The target was a peptidase C-terminal archaeal/bacterial domain-containing protein from Fistulifera solaris.

Target sequence: MTFNRTCGSTFFALMLSSLALSLGQSSAIDMNLFGGRRNQFLCLGEDFDIVKLNDGQATRTSVLGANLFRRYSFTVTTETNIAECVTTGGDNGDVDLFICDTSDAGACMENPHDSSTESGTSESVATIVGAQTWYVIVKAGLAPTSFSVRCDENLPLP

Starting minibinder sequence: QNYRLFYYRKGDRNVFIVFHDNEAVVLVKDQETGEKTRFEAPPTLEAIREEARKLSSEEVRRLVEEALRELEQ

Folding the sequences together gives this model.
């Protein structure tokens, strides 16, 4: 279940149906939609919805709802390097890929450090990066889209 | 220093060509195997082509030539 940064409804209180309450519930602690935290502060300043990417390791394939985005972080460890980020997916759908120095998704997508916004699920971008944590946004187009993403450091530069 | 990056990707293989003051650095990477080939050359396309011809792998040589043709366009 993917949310577009909507903290007020993040955990879908619509699970209010008596059936869900009676059968509950196990791993639904984060699905504590009815008693879970609805605190706007968690959404504004929290990074719990940012998934850390390990160098060279692709994420598990996941589905991103239409027009929604997912955030990742990627830490560059050398002062100057080439980072490459790549999405892959099936023959259907569309994703766009952005690399940014800010975790704010709106600001990132509006003015990214670099991006790949072609049609389809295969996007790739390579850019010169400094030693810091970078943020990577993957945004689905008009249809729900299955994808995975990978970033790696490729070539330390002098 | 002033770096310029040329990035060429074809399927699971990519070429990075970085130009800076007195040299070019070329990296060819196979995404599936993780195999990498790196070499340096003077910072001209012809010099890169000459150095690539010295590589033992025909597939790597072909990939560098494809990247260079794309860069020349």
């Amino acid at each position: 279940m993917t949310f577009n940064r909507t903290c007020g409804s993040t955990f879908f209180a619509l699970m209010l149906s008596s059936l869900a309450l009676s059968l509950g519930q196990s791993s639904a602690i984060d699905m504590n939609l009815f008693g879970g935290r609805r605190n706007q502060f968690l959404c504004l300043g929290e990074d719990f919805d940012i998934v850390k990417l390990n160098d060279g390791q692709a994420t598990r394939t996941s589905v991103l709802g239409a027009n929604l985005f997912r955030r990742y972080s990627f830490t560059v460890t050398t002062e100057t390097n080439i980072a490459e980020c790549v999405t892959t997916g099936g023959d259907n759908g569309d994703v766009d890929l952005f690399i940014c120095d800010t975790s704010d998704a709106g600001a990132c997508m509006e003015n990214p450090h670099d991006s790949s916004t072609e049609s389809g699920t295969s996007e790739s971008v390579a850019t010169i990066v400094g030693a810091q944590t970078w943020y990577v946004i993957v945004k689905a187009g008009l249809a729900p889209t299955s994808f995975s993403v990978r970033c790696d450091e490729n070539l330390p530069l002098p | 220093q002033n770096y310029r990056l040329f990035y060429y990707r074809k399927g699971d293989r990519n070429v990075f060509i970085v130009f800076h003051d007195n040299e070019a650095v070329v990296l060819v990477k196979d995404q599936e195997t993780g195999e990498k080939t790196r070499f340096e050359a003077p910072p001209t396309l012809e010099a890169i082509r000459e150095e690539a011809r010295k590589l033992s792998s025909e597939e790597v040589r072909r990939l560098v030539e494809e990247a260079l043709r794309e860069l020349e366009q």

All structures and binding changes described here were computed by a structure prediction model, and none was measured.

The first mutant carried Tyr7→Gln in the binder's first strand. The tyrosine had hydrogen-bonded to target Glu84 and Ser124 and lain across those residues, Val125 and Ala126. The mutant complex was predicted to be looser than that of the parent sequence, the best design up to that point. Glutamine kept only the hydrogen bond to Glu84, and binder Arg9 lost its salt bridge to that residue. A polar tip apparently could not replace the ring's broad coverage of the target strand.

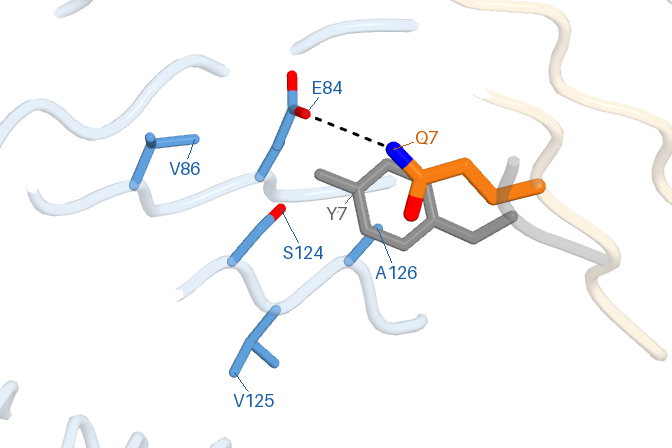
Binder Tyr7→Gln beside target Glu84, Val86, Ser124, Val125 and Ala126, with the old side chain in gray, the new one in orange and target residues in blue. The close-ups each come from a single predicted structure, whose polar contacts are dashed; the text goes by what most predictions agree on, which may be fewer bonds.

Val25→Ile altered a residue in the binder's third strand that rested against target Leu155. The mutant was predicted to bind about as well as the parent sequence, which was retained. Isoleucine reached target Pro158 as well as Leu155, but the extra nonpolar contact near the end of the target chain seemed to add little.

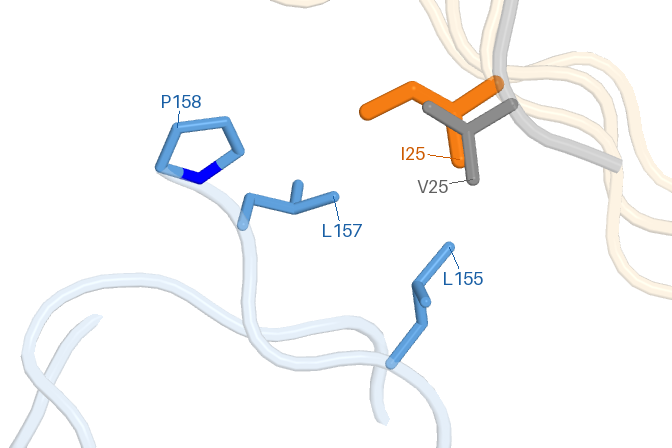
Binder Val25→Ile with target Leu155, Leu157 and Pro158.

In Phe16→Tyr/Lys36→Ala, the second-strand phenylalanine had contacted target Ile82, Glu84, Ala126 and Asn154, while the fourth-strand lysine had only grazed target Asn154. Together the changes made for a worse predicted binder. Tyr16 gained a hydrogen bond to Glu84 but stayed closely packed only against Ile82 and Ala126, and Ala36 made no consistent contact. Binder Tyr7 also lost packing against target Glu84, Ser124 and Val125. The added hydroxyl may have disturbed the neighboring ring, although neither change was tested alone.

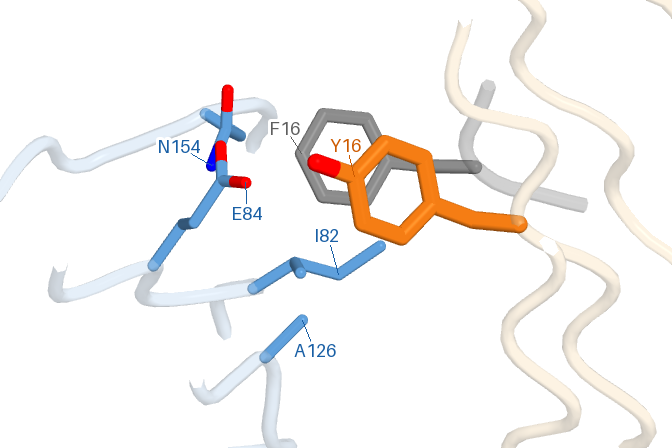
Binder Phe16→Tyr with target Ile82, Glu84, Ala126 and Asn154.

Leu5→Phe enlarged a first-strand residue seated on target Ile82, Ala126, Thr127 and Ile128. Placed in the parent sequence, it shifted predicted binding unfavorably. Phenylalanine touched the same residues, so its own contacts did not explain the decline, though binder Arg9 lost its salt bridge to target Glu84. The rigid ring may have fitted this largely nonpolar patch less well than leucine.

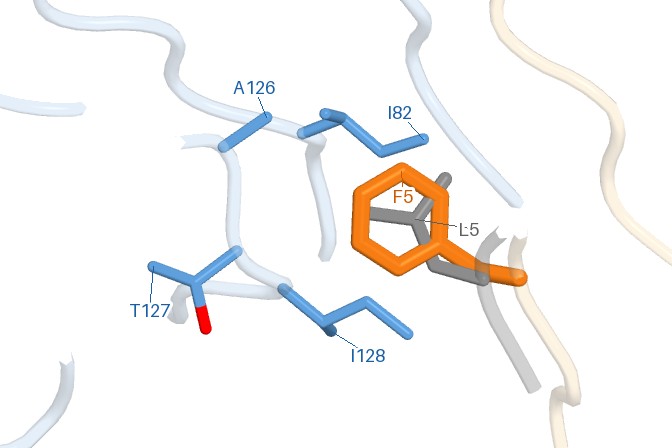
Binder Leu5→Phe with target Ile82, Ala126, Thr127 and Ile128.

Tyr3→Ser/Leu5→Tyr replaced that leucine along with a loop tyrosine, which had lain against target Thr80, Ile128 and Leu157 and hydrogen-bonded to the backbone of Pro158. Predicted affinity declined sharply from the parent sequence. The binder could not be placed reliably on the target, so no new contacts could be read. Removing one ring while putting a larger, more polar residue at position 5 plausibly disrupted the nonpolar cluster around target Ile128.

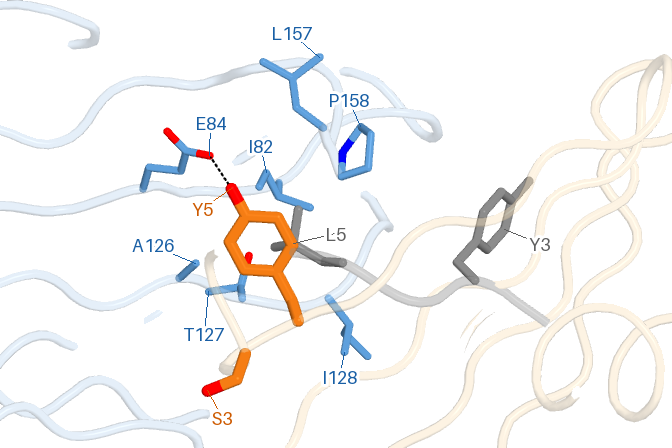
Binder Tyr3→Ser/Leu5→Tyr with target Ile82, Glu84, Ala126, Thr127, Ile128, Leu157 and Pro158.

The next mutant was Arg9→Lys/Asp12→Asn. Binder Arg9, in the first strand, had formed a salt bridge with target Glu84 and touched Val86, while lying near the similarly charged Arg150. Binder Asp12, in a loop, had made no lasting contact. The modelled complex was likely looser than with the parent sequence. Lys9 touched only target Ser124, and Asn12 remained uninvolved. Leaving Glu84 without a charged partner was a possible cause, but the two changes were not separated.

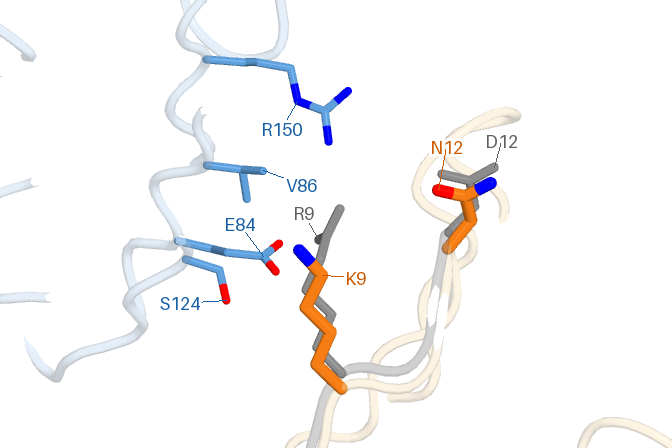
Binder Arg9→Lys/Asp12→Asn with target Glu84, Val86, Ser124 and Arg150.

Tyr3→Trp/Tyr7→Leu exchanged both the binder tyrosine beside target Thr80, Ile128, Leu157 and Pro158 and the one spanning target Glu84 and Ser124 to Ala126. This mutant was predicted to be a far worse binder than the parent sequence. No dependable bound arrangement emerged. Both hydrogen-bonding hydroxyls were gone and both side chains had changed shape, so either change could have been responsible.

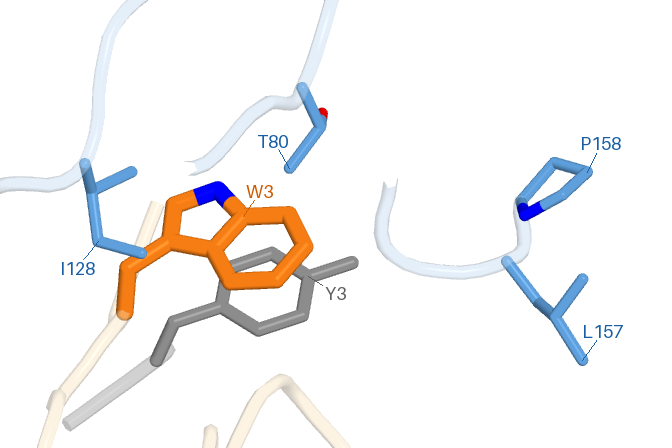
Binder Tyr3→Trp with target Thr80, Ile128, Leu157 and Pro158.

Asn14→Arg altered a second-strand binder residue that had hydrogen-bonded to target Glu84. The change made for a better predicted binder. Arginine lay along Glu84 and formed a salt bridge with it. Binder Arg9 meanwhile gave up Glu84 and Val86 for target Ser124 and was no longer close to target Arg150. The likely benefit was that Glu84 gained a better-placed positive partner while an unfavorable pairing of like charges was relieved. This mutant became the parent sequence.

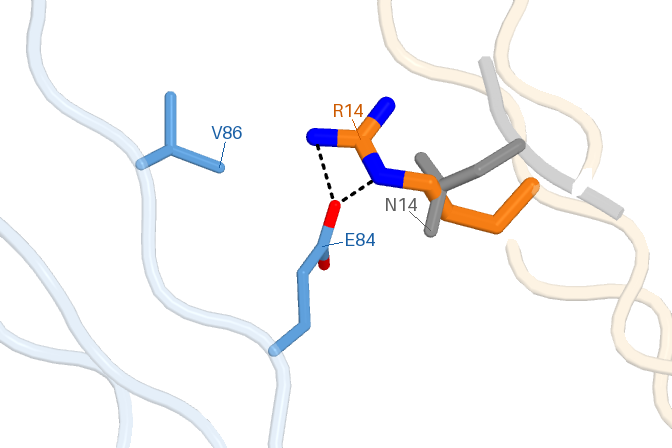
Binder Asn14→Arg with target Glu84 and Val86.

Arg14→Lys/Arg38→Trp replaced the new partner of Glu84 and a fourth-strand arginine that leaned on target Leu155. Introduced into the parent sequence, the pair moved predicted binding in an unfavorable direction. Lys14 kept the salt bridge without the accompanying packing, and Trp38 still touched Leu155. Contacts shifted elsewhere too: binder Lys29 gained a salt bridge to target Glu84, while binder Leu5 and Val25 lost target Ile82 and Leu155, respectively. The binder may have settled less snugly, through either change.

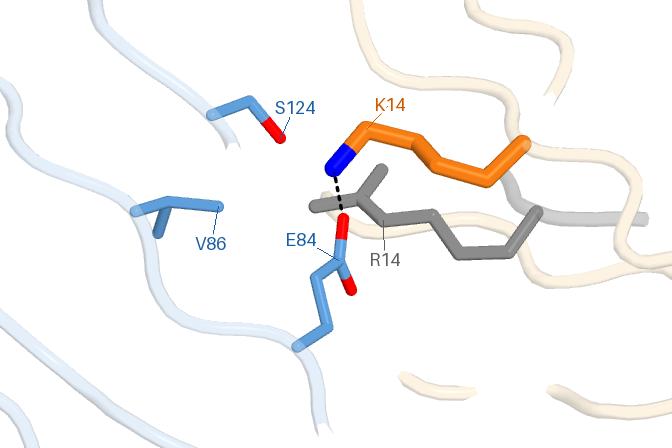
Binder Arg14→Lys with target Glu84, Val86 and Ser124.

Tyr7→Leu was then made alone. In the current parent sequence, the tyrosine hydrogen-bonded to target Glu84 and covered it, Ser124, Val125 and Ala126. Expected affinity fell steeply. Leucine merely brushed Glu84 and Ala126. Together with the glutamine mutant, this suggested that the site needed both a broad ring and a hydrogen-bonding group, since glutamine offered only the latter and leucine neither.

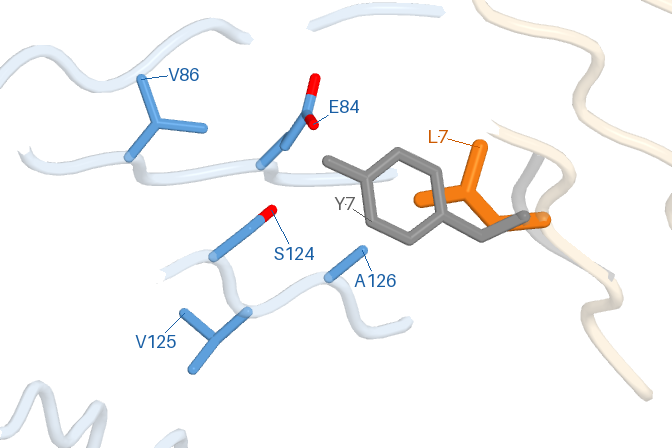
Binder Tyr7→Leu with target Glu84, Val86, Ser124, Val125 and Ala126.

Leu5→Met/Lys29→Arg combined two conservative changes. The leucine had sat on target Ile82 and Ala126 to Ile128. The third-strand lysine had formed a salt bridge with target Asp152 and a hydrogen bond with Asn154, close to Arg150. The complex was predicted to be less tight than with the parent sequence. Both new residues reproduced the old contacts, leaving no clear explanation. Among smaller rearrangements, binder Tyr7 lost target Val125, and binder Gln31 moved from target Glu84 to Arg150 and Asp152.

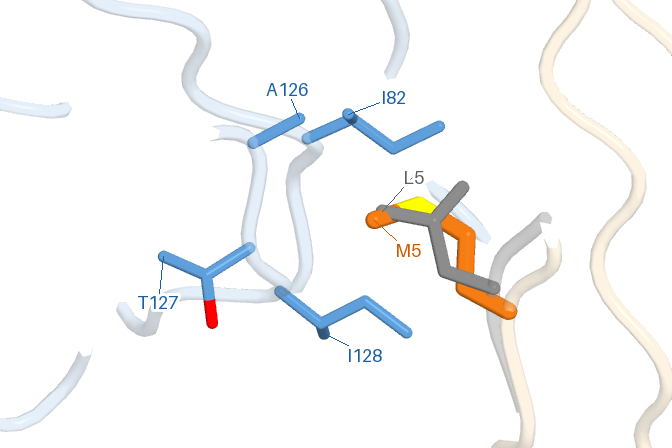
Binder Leu5→Met with target Ile82, Ala126, Thr127 and Ile128.

In Val25→Thr/Gln31→Arg, the valine had touched target Leu155 and the glutamine, in a binder loop, had hydrogen-bonded to target Glu84. The mutant was predicted to be a better binder than the parent sequence. Thr25 preserved the Leu155 contact. Arg31 formed salt bridges with target Glu84 and Asp152, lay against Glu84, Val86 and Arg150, and made a backbone hydrogen bond with Arg150. Linking the acidic residues plausibly outweighed repulsion from Arg150, although this mutant alone could not apportion the gain. Both changes were carried into the new parent sequence.

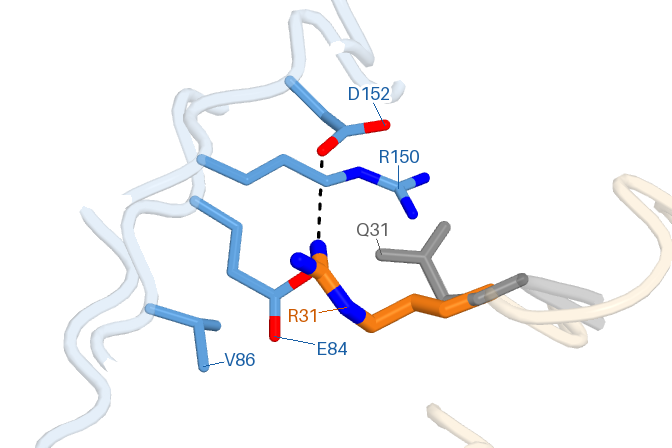
Binder Gln31→Arg with target Glu84, Val86, Arg150 and Asp152.

Tyr3→Glu/Phe16→Gln put polar residues in place of two binder rings, the first in contact with target Thr80, Ile128, Leu157 and Pro158 and the second with Ile82, Glu84 and Asn154. The pair made for a much worse predicted binder. The model could not settle on a position for it. Stripping aromatic cover from the target's isoleucines and leucine was a likely reason, with each change's share unknown.

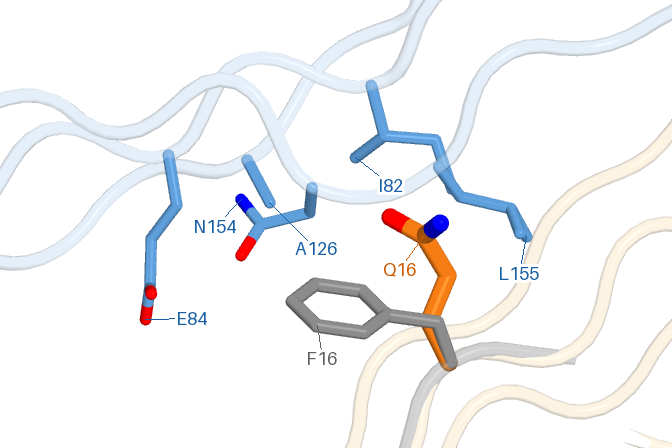
Binder Phe16→Gln, with the mutant overlaid on the parent pose, beside target Ile82, Glu84, Ala126, Asn154 and Leu155.

Arg14→Lys/Leu27→Phe altered the binder arginine paired with target Glu84 and a third-strand leucine resting on target Asn154 and Leu155. In the parent sequence, these changes shifted computed binding strongly for the worse. Lys14 retained both the salt bridge and the packing, whereas Phe27 lost Asn154. Binder Thr25 also lost target Leu155, and binder Phe16 lost its packing against Glu84. The bulkier ring may have displaced its neighbors, but a cost from lysine could not be excluded.

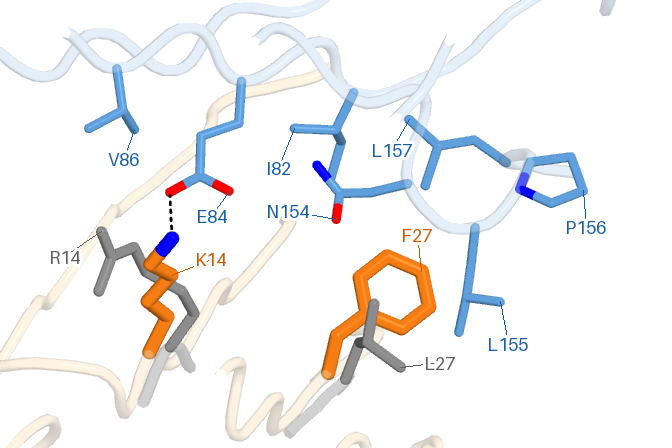
Binder Arg14→Lys/Leu27→Phe with target Ile82, Glu84, Val86, Asn154, Leu155, Pro156 and Leu157.

Arg31→Tyr replaced the loop residue that linked target Glu84 and Asp152 and lay against Val86 and Arg150. Predicted affinity dropped far below that of the parent sequence. Tyrosine hydrogen-bonded to both acidic residues and still touched Arg150, but the salt bridges, the Val86 contact and the backbone hydrogen bond were gone. Neutral hydrogen bonds to the same partners appeared to be a poor substitute for a positive charge.

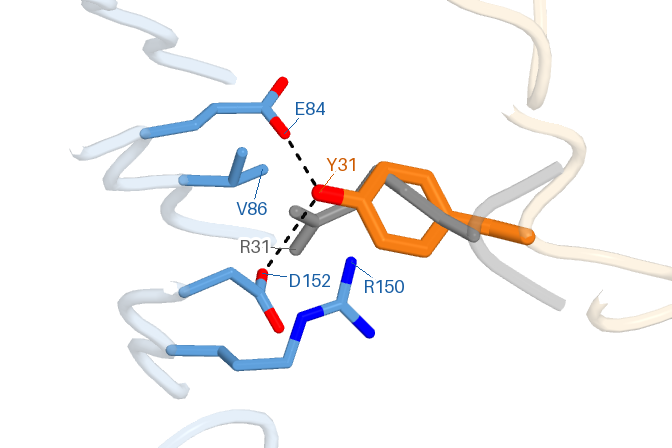
Binder Arg31→Tyr with target Glu84, Val86, Arg150 and Asp152.

Leu27→Tyr was a single change at the binder leucine adjoining target Asn154 and Leu155. The resulting complex was predicted to be looser than with the parent sequence. Tyrosine kept both contacts and added a hydrogen bond to the Asn154 backbone, so the contacts did not account for the result. As with phenylalanine, an aromatic ring may have been too bulky here.

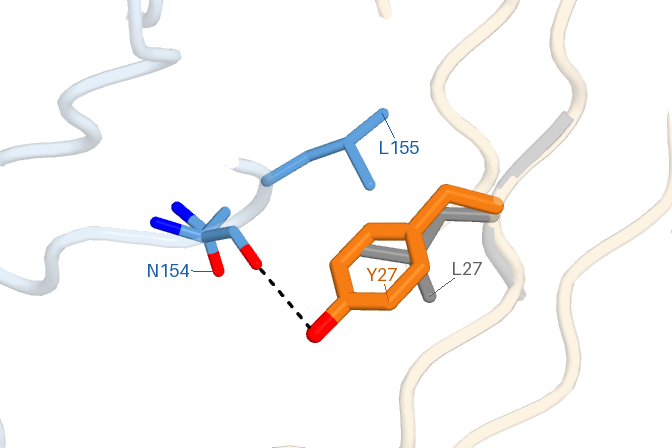
Binder Leu27→Tyr with target Asn154 and Leu155.

Arg31→Met put a long, uncharged side chain in place of the arginine that engaged target Glu84, Val86, Arg150 and Asp152. The mutant was modelled as a far worse binder than the parent sequence. Methionine touched only Glu84, and a new salt bridge from binder Lys29 to that residue did not compensate. With the tyrosine result, this indicated that the parent sequence depended heavily on Arg31, probably through its charge.

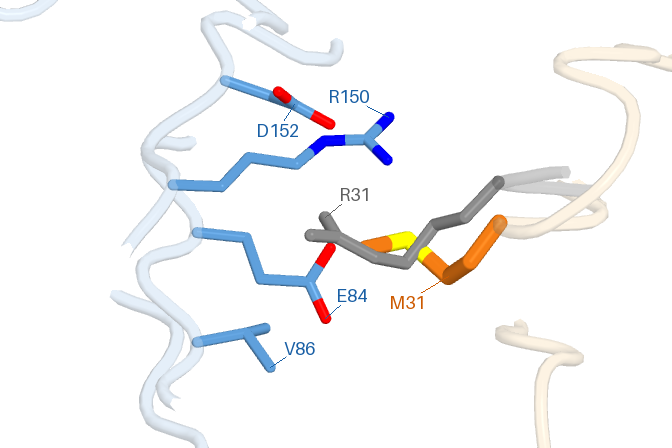
Binder Arg31→Met with target Glu84, Val86, Arg150 and Asp152.

Lys36→Arg altered a fourth-strand binder residue that only skimmed target Glu153 and Asn154. It made for an essentially unchanged predicted binder, and the parent sequence was kept. Arginine added a hydrogen bond to the Asn154 backbone. Such a bond at the rim of the interface probably competed with water and contributed little.

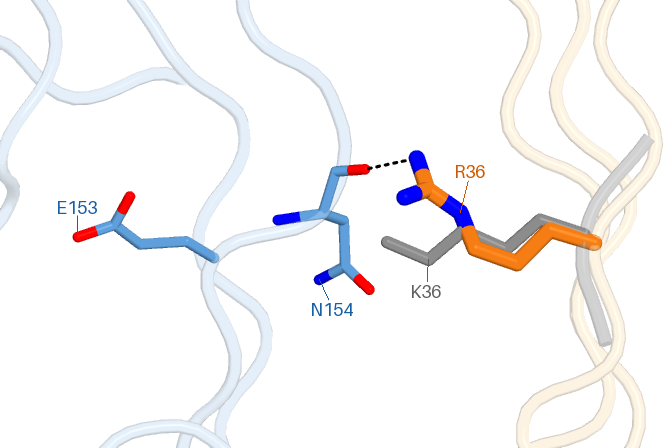
Binder Lys36→Arg with target Glu153 and Asn154.

Leu5→Pro/Leu27→Ile replaced the binder leucine on target Ile82 and Ala126 to Ile128 and the one on Asn154 and Leu155. Together they shifted predicted binding very unfavorably, and no trustworthy model of the complex was obtained. Proline lacks a backbone amide hydrogen and fits poorly within a strand, so it may have distorted the binder's sheet, although the effect of isoleucine was not isolated.

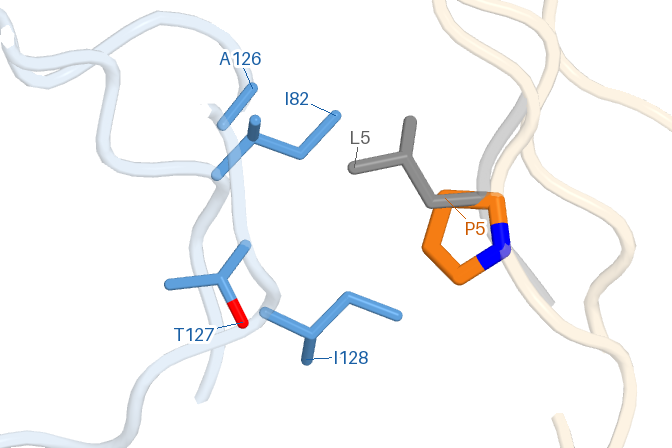
Binder Leu5→Pro, with the mutant overlaid on the parent pose, beside target Ile82, Ala126, Thr127 and Ile128.

The best design overall carried Asn14→Arg/Val25→Thr/Gln31→Arg. It was predicted to bind far better than the starting design, and its interface was modelled with confidence.

Final sequence: QNYRLFYYRKGDRRVFIVFHDNEATVLVKDRETGEKTRFEAPPTLEAIREEARKLSSEEVRRLVEEALRELEQ

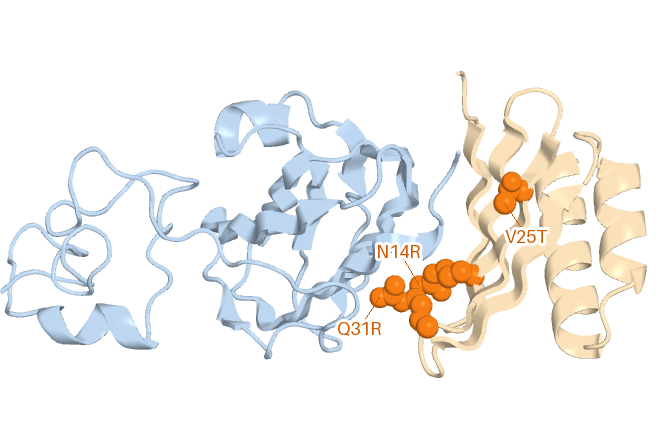
The final complex, with the target in pale blue, the binder in pale orange and side chains that differed from the start as orange spheres.

The predictions favored a binder sheet that combined positive charge at the target's acidic residues with closely fitted nonpolar cover beside them. Arginine was preferred at binder position 14, paired with target Glu84, and at position 31, reaching both Glu84 and Asp152, with binder Lys29 also engaging Asp152. Tyrosine was favored at position 7, where its ring covered the target strand around Ala126 and its hydroxyl could hydrogen-bond. The nonpolar surface formed by target Ile82, Ile128, Leu155 and Leu157 was best served, among the residues tried, by binder Tyr3, Leu5, Phe16 and Leu27, although Tyr3 and Phe16 were only changed in pairs. Binder positions 25 and 36 tolerated conservative changes.

The predictions disfavored neutral residues at position 31, loss of the tyrosine at position 7, and aromatic rings in place of the leucines at positions 5 and 27. Mutants that stripped out the interface's aromatic residues or put proline in the first strand also fared poorly. An added hydrogen bond or contact at the margin was not enough to improve predicted binding, whereas both gains came with a new arginine salt bridge to target Glu84.